The target is the crossover junction endodeoxyribonuclease RusA from Idiomarina.

Target sequence: MITIELPFPPSTNTYYRNVRVGNRQMTKISQRGRKFRDECYWLLKQQRVCHKLSHSLRVTITLHPPTNQRRDLDNFNKALLDVMTHAGVYEDDSQIDHLTVIRSAVAKPGRVQVIIEPMGET

Starting binder sequence: GDDWEDEFLRYLRRYDPDVDEAAVRREFREAFSNTRAFRRFVRKWRKMVRKKYAERQRRKKKKKQ

Predicted structure:
Amino acid sequence: MITIELPFPPSTNTYYRNVRVGNRQMTKISQRGRKFRDECYWLLKQQRVCHKLSHSLRVTITLHPPTNQRRDLDNFNKALLDVMTHAGVYEDDSQIDHLTVIRSAVAKPGRVQVIIEPMGET
Amino acid sequence: GDDWEDEFLRYLRRYDPDVDEAAVRREFREAFSNTRAFRRFVRKWRKMVRKKYAERQRRKKKKKQ
Repeated sequence: MITIELPFPPSTNTYYRNVRVGNRQMTKISQRGRKFRDECYWLLKQQRVCHKLSHSLRVTITLHPPTNQRRDLDNFNKALLDVMTHAGVYEDDSQIDHLTVIRSAVAKPGRVQVIIEPMGET
Repeated sequence: GDDWEDEFLRYLRRYDPDVDEAAVRREFREAFSNTRAFRRFVRKWRKMVRKKYAERQRRKKKKKQ
């Protein structure tokens, strides 16, 4: 079982942006997303959780937003999963076979807790 | 541990070759055990070196004219 603390993420629509390259639309990480990803990279190394896990995973995300402003619960998953993949917590977010997301108490500053466990141990 | 302190310095030096290495290493070690402090440390140095980089690129463009 791995327990991780990260800053509160940008929403998926803030973390990524759509760009037009020739006749195709492509999704790219935004400047604000890259800032968040860079910060998370070093925080994940500091927490010593970058083990390149390769098996099936159960992931639990507990959100502590910075305000009580109403937010869609699933707006933050892609940013969080991408930064953990990028830092090498696990190899690919396709390994996640069970994802739980929980809205919890406001925190100042905003943060999230992530718990990662092997799948199928229950 | 020790390897990613050096990795962080190499990351910063890509943007500012004149970064104060002693200050970075001292602050790294002071912030290491506290996640909130370490986040502030990372944000501070990343912002500082990228600002220096942008200034250096602006000077290079003026010199070409």

All structures and binding outcomes described here are computed predictions, and none has been measured.

## Round 1: Arg43Tyr

With Arg43Tyr, in helix 3, the binder is predicted to bind worse than the starting design. The arginine forms a salt bridge with target Glu39, although it also lies near the positive charge of target Lys35. Tyrosine cannot form that bridge, but the variant has no reliably modelled placement, so the cause is uncertain. The starting sequence remains the working design.

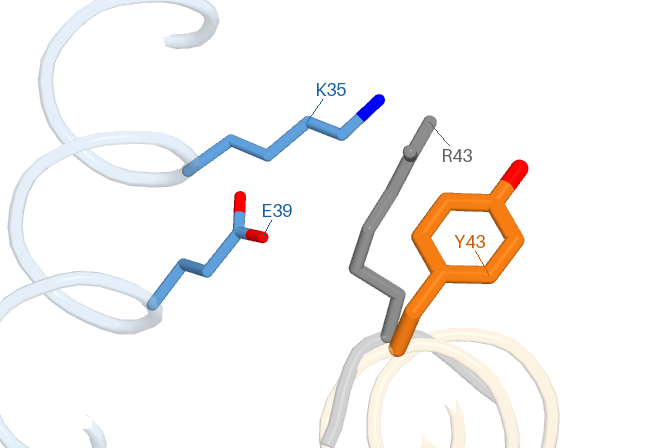
Binder edit Arg43Tyr beside target Lys35 and Glu39, with the old side chain in gray, the new one in orange and target residues in blue. In every panel, a dashed line is a polar contact in that particular model; the discussion ignores those that don't recur across predictions.

## Round 2: Tyr11Trp

The calculation disfavors Tyr11Trp, in helix 1, and the edit is dropped. The binder's tyrosine rests against target Trp42 and hydrogen bonds to target Asp38. Tryptophan is bulkier and lacks the hydroxyl, so it may fit this spot poorly, though the new complex is too uncertain to show how.

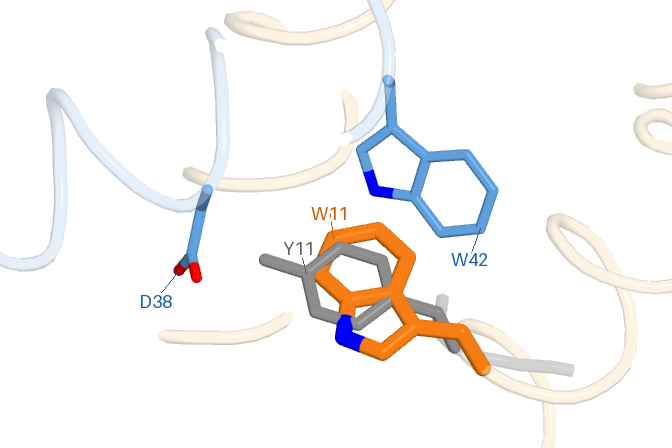
Binder edit Tyr11Trp with target Asp38 and Trp42.

## Round 3: Trp4Leu

Trp4Leu, near the start of helix 1, is expected to give a much stronger binder. The tryptophan lies against target Lys45 and Gln46, whereas leucine keeps Lys45 and reaches target Trp42. A compact aliphatic side chain seems to fit better between that ring and the lysine's hydrocarbon stem.

Elsewhere, binder Thr35 gains a hydrogen bond to target Gln46. The hydrogen bond from binder Tyr11 to target Asp38 is lost, as is the salt bridge from binder Arg43 to target Glu39. Leu4 enters the working design.

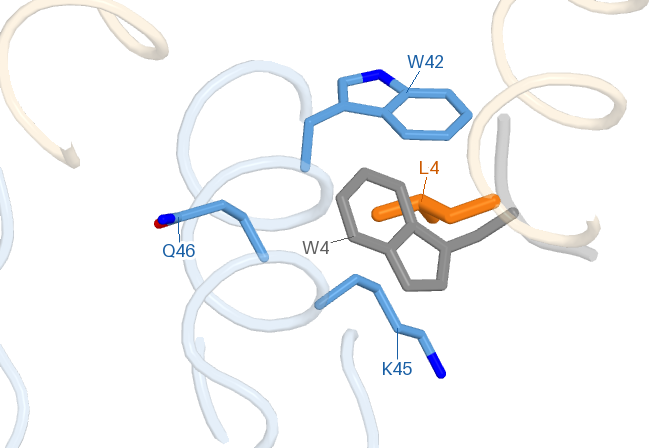
Binder edit Trp4Leu with target Trp42, Lys45 and Gln46.

## Round 4: Val42Ala

Predicted affinity is far lower with Val42Ala, in helix 3. The binder's valine touches target Trp42, while alanine makes no lasting contact, which probably leaves part of that ring uncovered. Nearby, binder Arg43 regains its salt bridge to target Glu39, and binder Arg46 loses its bridge to target Asp38. Valine stays.

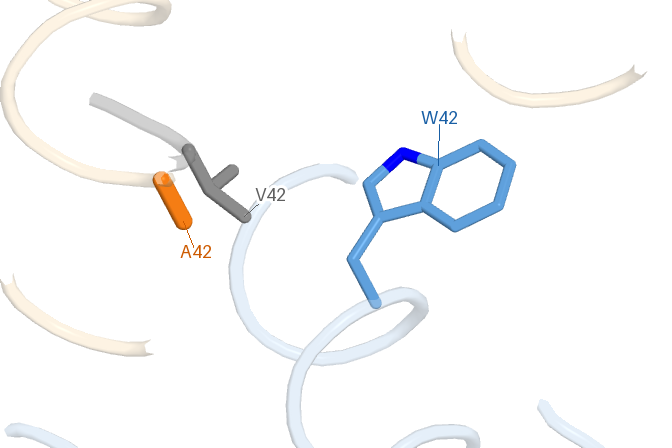
Binder edit Val42Ala next to target Trp42.

## Round 5: Phe8Met

The design carrying Phe8Met, in helix 1, is predicted to bind much worse. Both side chains contact target Trp42, so the difference may lie in how they meet it: a rigid, flat phenyl ring plausibly suits the indole better than a flexible chain does. Binder Thr35 also loses its hydrogen bond to target Gln46. The working design keeps Phe8.

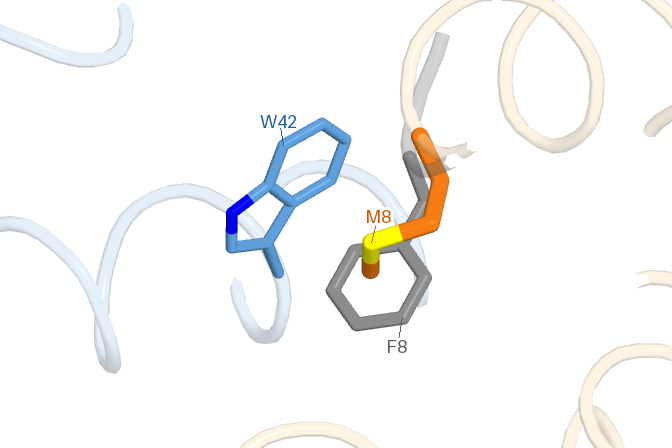
Binder edit Phe8Met next to target Trp42.

## Round 6: Phe32Ile

Phe32Ile, in helix 2, is favored by the calculation and carried forward. Either residue sits against target Gln46 and makes a backbone hydrogen bond to it, so the local contacts do not explain the gain. The salt bridge between binder Arg43 and target Glu39 returns, which might reflect a small shift in how the helices settle around the smaller side chain.

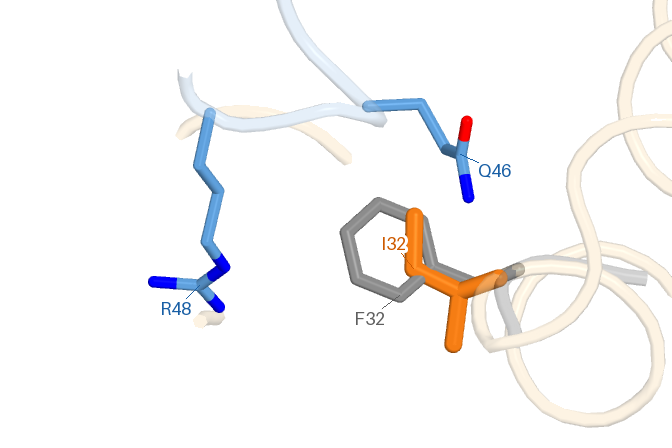
Binder edit Phe32Ile with target Gln46 and Arg48.

## Round 7: Phe38Trp

Phe38Trp, in helix 3, is expected to make a much weaker binder. Phenylalanine nestles against target Trp42 and Gln46. Tryptophan keeps those contacts, reaches target Leu43 and hydrogen bonds to the backbone of target Trp42. However, binder Thr35 loses its hydrogen bond to target Gln46 and its contact with target Gln47. The larger ring may make room for itself at the expense of the surrounding fit, and it is not adopted.

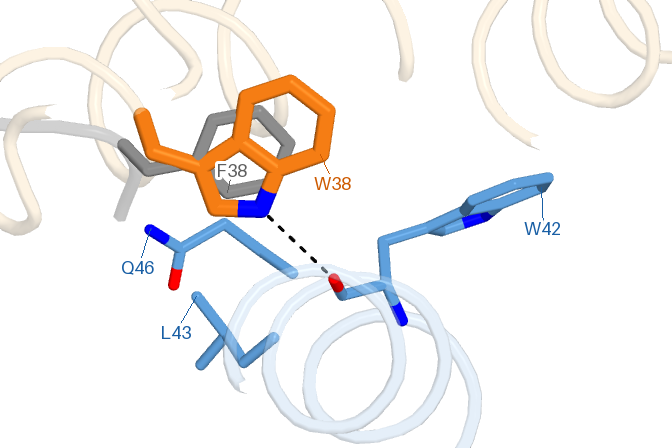
Binder edit Phe38Trp among target Trp42, Leu43 and Gln46.

## Round 8: Leu4Val + Arg36Glu

Leu4Val + Arg36Glu, in helices 1 and 3, leaves predicted affinity about the same. Valine preserves leucine's contacts with target Trp42 and Lys45. Glutamate removes a positive charge from the vicinity of target Arg111 and only grazes target Pro109. Binder Asp3 gains a salt bridge to target Arg48, while binder Thr35 loses its hydrogen bond to target Gln46 and its contact with target Gln47. The edits could each be neutral or could offset one another, and neither is kept.

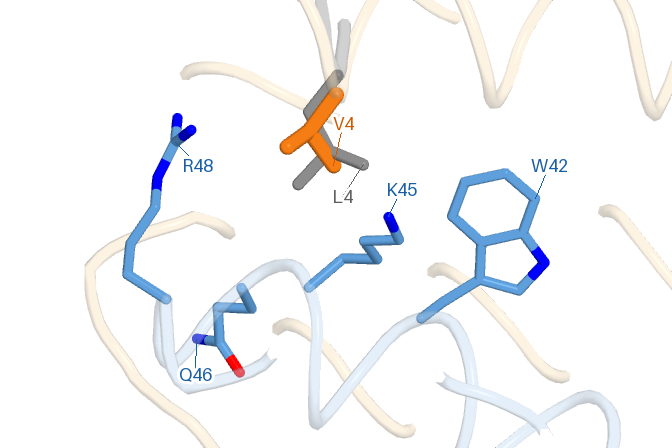
Binder edit Leu4Val with target Trp42, Lys45, Gln46 and Arg48.

## Round 9: Arg46Lys

With Arg46Lys, in helix 3, the design is predicted to bind about as well as before. Lysine forms the salt bridge to target Asp38 just as arginine does, suggesting that nothing here depends on arginine's broad guanidinium group. The working design retains Arg46.

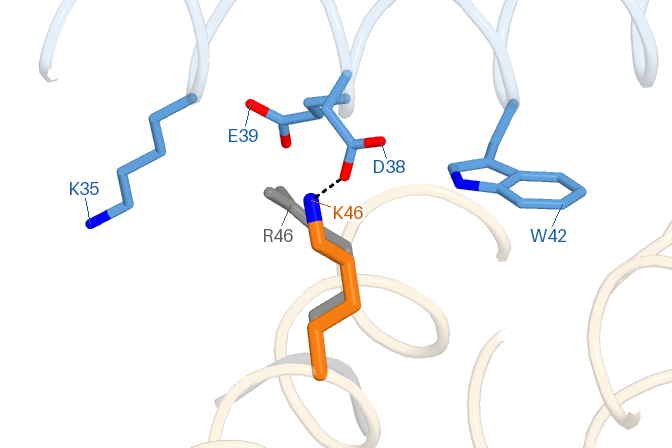
Binder edit Arg46Lys with target Lys35, Asp38, Glu39 and Trp42.

## Round 10: Arg46Gln

The calculation neither favors nor disfavors Arg46Gln, at the same helix 3 position. The neutral glutamine still touches target Asp38 but gives up the salt bridge, and binder Arg50 comes up against the similarly charged target Lys35. The bridge therefore seems to contribute little overall, as is common for charge pairs that must compete with water. The binder's arginine again stays.

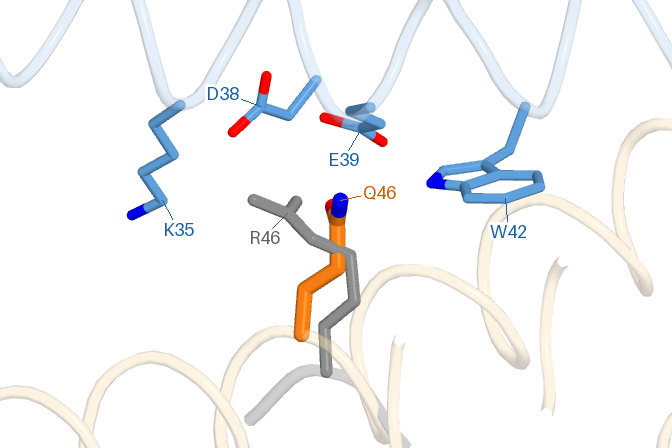
Binder edit Arg46Gln with target Lys35, Asp38, Glu39 and Trp42.

## Round 11: Tyr11His

Predicted affinity is essentially unchanged by Tyr11His, in helix 1. In the working design at this stage, the tyrosine leans on target Trp42 without hydrogen bonding to target Asp38, and histidine makes the same contact. A smaller polar ring appears adequate where the larger tryptophan was disfavored. The edit is not carried forward.

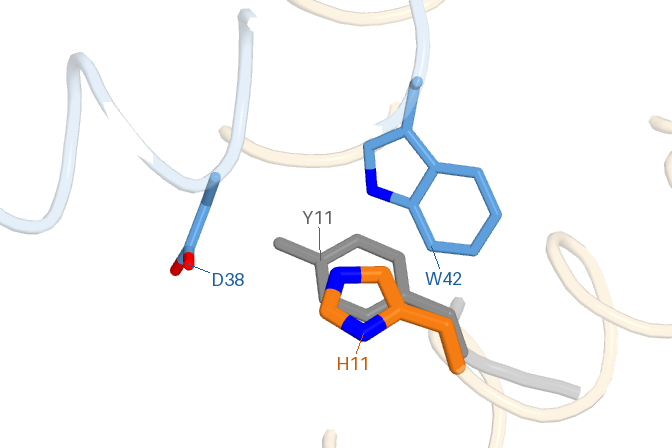
Binder edit Tyr11His with target Asp38 and Trp42.

## Round 12: Phe38Tyr

Phe38Tyr, in helix 3, is strongly disfavored by the calculation. Like tryptophan at this position, tyrosine keeps the contacts with target Trp42 and Gln46, reaches target Leu43 and hydrogen bonds to the backbone of target Trp42. Binder Thr35 again loses its hydrogen bond to target Gln46 and its contact with target Gln47. Even an added hydroxyl seems more than this space accepts without rearranging, so binder Phe38 stays.

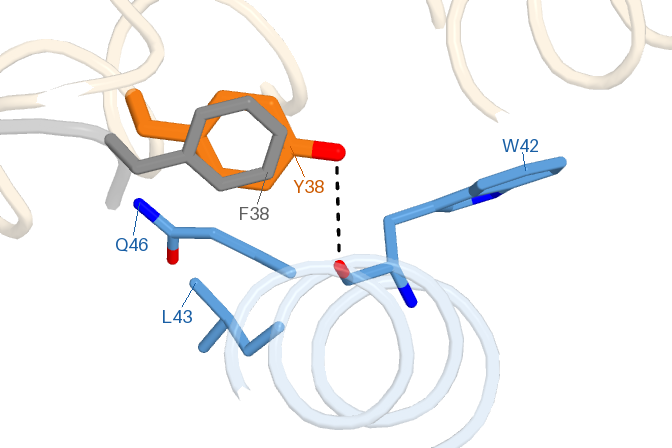
Binder edit Phe38Tyr among target Trp42, Leu43 and Gln46.

## Round 13: Phe8Val + Val42Met

The design with Phe8Val + Val42Met, in helices 1 and 3, is expected to be a weaker binder. Both positions touch target Trp42 before and after, while binder Arg43 loses its close packing against target Glu39. Shrinking one side chain and lengthening the other may give a poorer match to the shape of the indole. The loss cannot be assigned to either edit alone, and both are dropped.

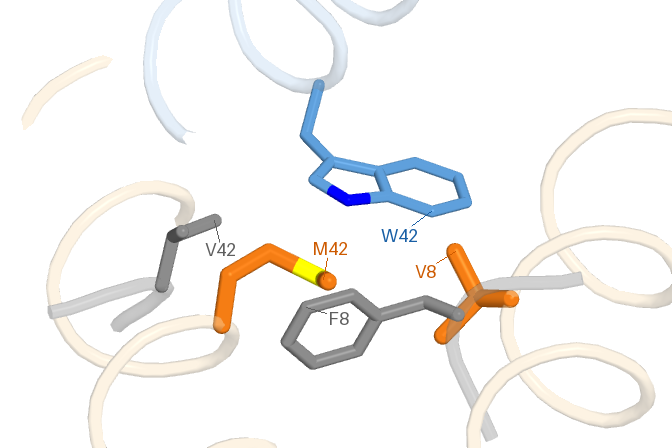
Binder edits Phe8Val + Val42Met with target Trp42.

## Round 14: Arg14Ala + Arg39His

Predicted affinity is higher with Arg14Ala + Arg39His, and both edits join the working design. Binder position 14, in helix 1, has no persistent target contact as either residue. In helix 3, binder Arg39 lies against target Pro7 and Leu43 and forms a salt bridge to target Glu39. Histidine keeps the nonpolar contacts and replaces the bridge with close packing and a hydrogen bond to that glutamate.

Binder Val42 now also touches target Glu39, and binder Arg46 meets target Lys35, while binder Arg43 loses its salt bridge. The compact ring may let helix 3 sit more snugly, but alanine could also help by stabilizing helix 1 or reducing positive charge. Their contributions cannot be separated.

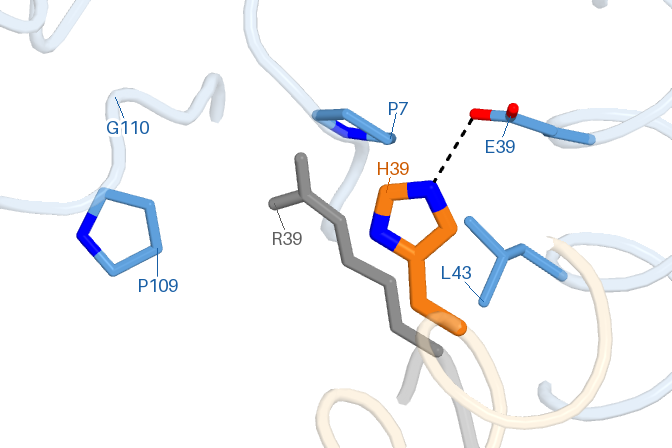
Binder edit Arg39His with target Pro7, Glu39, Leu43, Pro109 and Gly110.

## Round 15: Phe38Glu

With Phe38Glu, in helix 3, the binder is predicted to bind far worse. The edit removes the ring that rests against target Trp42 and Gln46, and the variant cannot be placed on the target with confidence. Losing nonpolar surface and putting a charge beside the indole would both be plausible costs. The working design is unchanged.

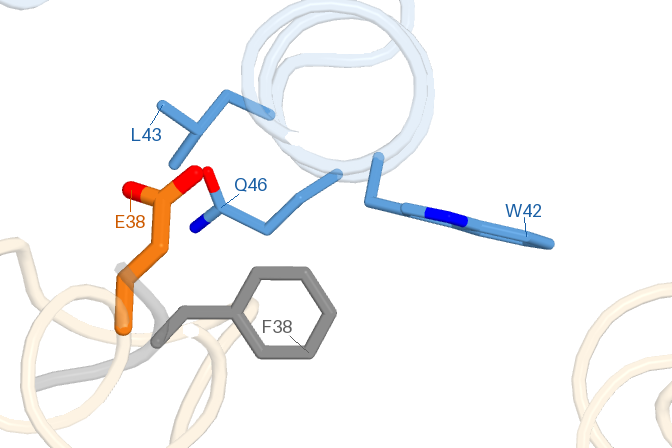
Binder edit Phe38Glu with target Trp42, Leu43 and Gln46, the variant superimposed on the earlier design's pose.

## Round 16: Glu7Tyr + Phe8Tyr

Glu7Tyr + Phe8Tyr, at adjacent positions in helix 1, is expected to give a far weaker binder. In the working design, Glu7 hydrogen bonds to target Tyr41 and lies along both that residue and target Trp42, which binder Phe8 also touches. The variant's modelled position is too uncertain to yield contacts. Loss of the carboxylate, a new hydroxyl near the indole, or both could be responsible. Neither edit is kept.

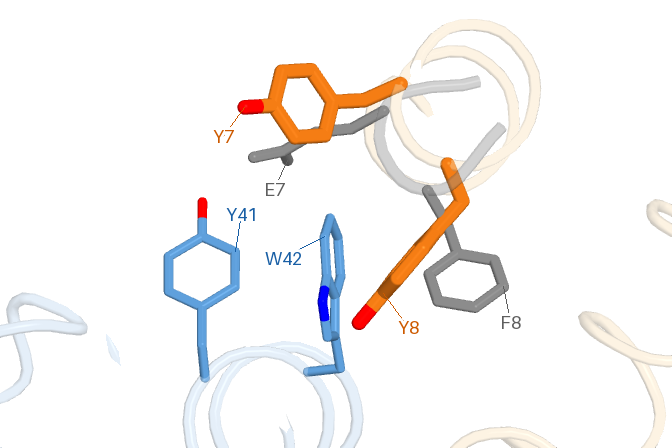
Binder edits Glu7Tyr + Phe8Tyr with target Tyr41 and Trp42, the variant overlaid on the earlier design's pose.

## Round 17: Tyr11Ile

Tyr11Ile, in helix 1, lowers predicted affinity. By now the working design's tyrosine again hydrogen bonds to target Asp38 as well as touching target Trp42, and isoleucine keeps only the latter contact. Binder Val42 and Arg46 also lose touch with target Glu39 and Lys35, respectively. Together with the histidine and tryptophan results, this suggests a preference for a modestly sized aromatic ring with a polar group. Tyrosine stays.

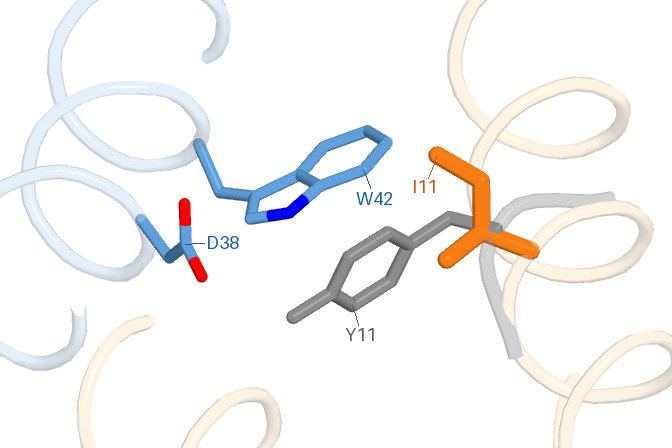
Binder edit Tyr11Ile with target Asp38 and Trp42.

## Round 18: Arg43Lys

The design with Arg43Lys, in helix 3, is expected to be about as strong a binder as the working design. Arginine and lysine both lie against target Glu39, here without a salt bridge. A long, flexible, positive side chain of either kind seems to serve, unlike the tyrosine tried earlier. Arginine is retained.

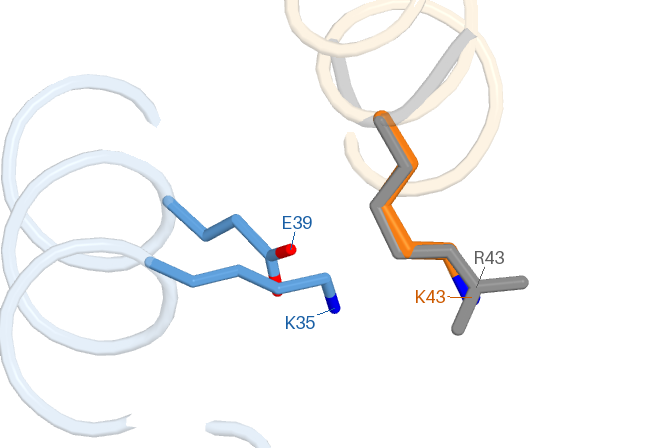
Binder edit Arg43Lys beside target Lys35 and Glu39.

## Round 19: Leu4His

The calculation strongly disfavors Leu4His, in helix 1. Leucine touches target Trp42 and Lys45, while histidine keeps only Lys45. The original tryptophan also missed target Trp42, whereas valine reached it, which supports the inference that this position needs an aliphatic side chain against that ring. The working design keeps Leu4.

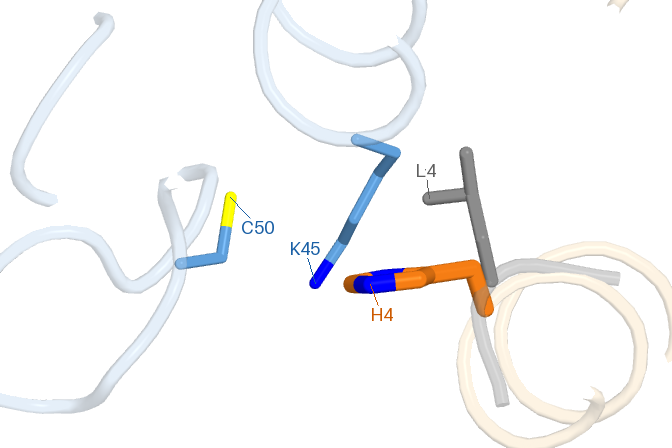
Binder edit Leu4His with target Lys45 and Cys50, the old binder superimposed on the new pose.

## The resulting design

The best design overall comes from round 14 and carries Trp4Leu + Arg14Ala + Phe32Ile + Arg39His. It is predicted to bind far better than the starting design, and its interface is modelled with confidence.

Final binder sequence: GDDLEDEFLRYLRAYDPDVDEAAVRREFREAISNTRAFHRFVRKWRKMVRKKYAERQRRKKKKKQ

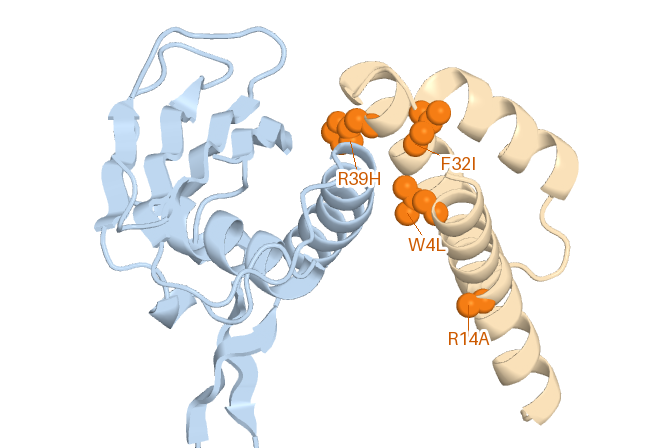
The whole final complex, with the target in pale blue, the binder in pale orange and the side chains that differ from the start as orange spheres.

## What this target wants from a binder

The predictions favor a closely fitted nonpolar surface around target Trp42, built from binder Leu4, Phe8, Phe38 and Val42. Position 4 does best with a branched aliphatic side chain, and poorly with tryptophan or histidine. Positions 8 and 38 favor phenylalanine, and position 42 needs more reach than alanine offers. Avoid methionine at 8 and extra bulk, a hydroxyl or a negative charge at 38, where even variants that gain a hydrogen bond are predicted to bind much worse.

Around this center, the favored design hydrogen bonds from binder Glu7 to target Tyr41, from binder Tyr11 to target Asp38, and from binder Thr35 to target Gln46, with which binder Ile32 also makes a backbone hydrogen bond. Isoleucine is preferred to phenylalanine at 32. Binder position 11 accepts tyrosine or histidine, while tryptophan and isoleucine are disfavored. Binder His39 sits against target Pro7, Glu39 and Leu43, though it is favored only as tested, together with Ala14.

The charged edge of helix 3 is more forgiving. Binder position 46 tolerates arginine, lysine or glutamine, and position 43 takes arginine or lysine, with tyrosine best avoided. The predictions favor preserving the fit around target Trp42 ahead of keeping any particular salt bridge along this edge.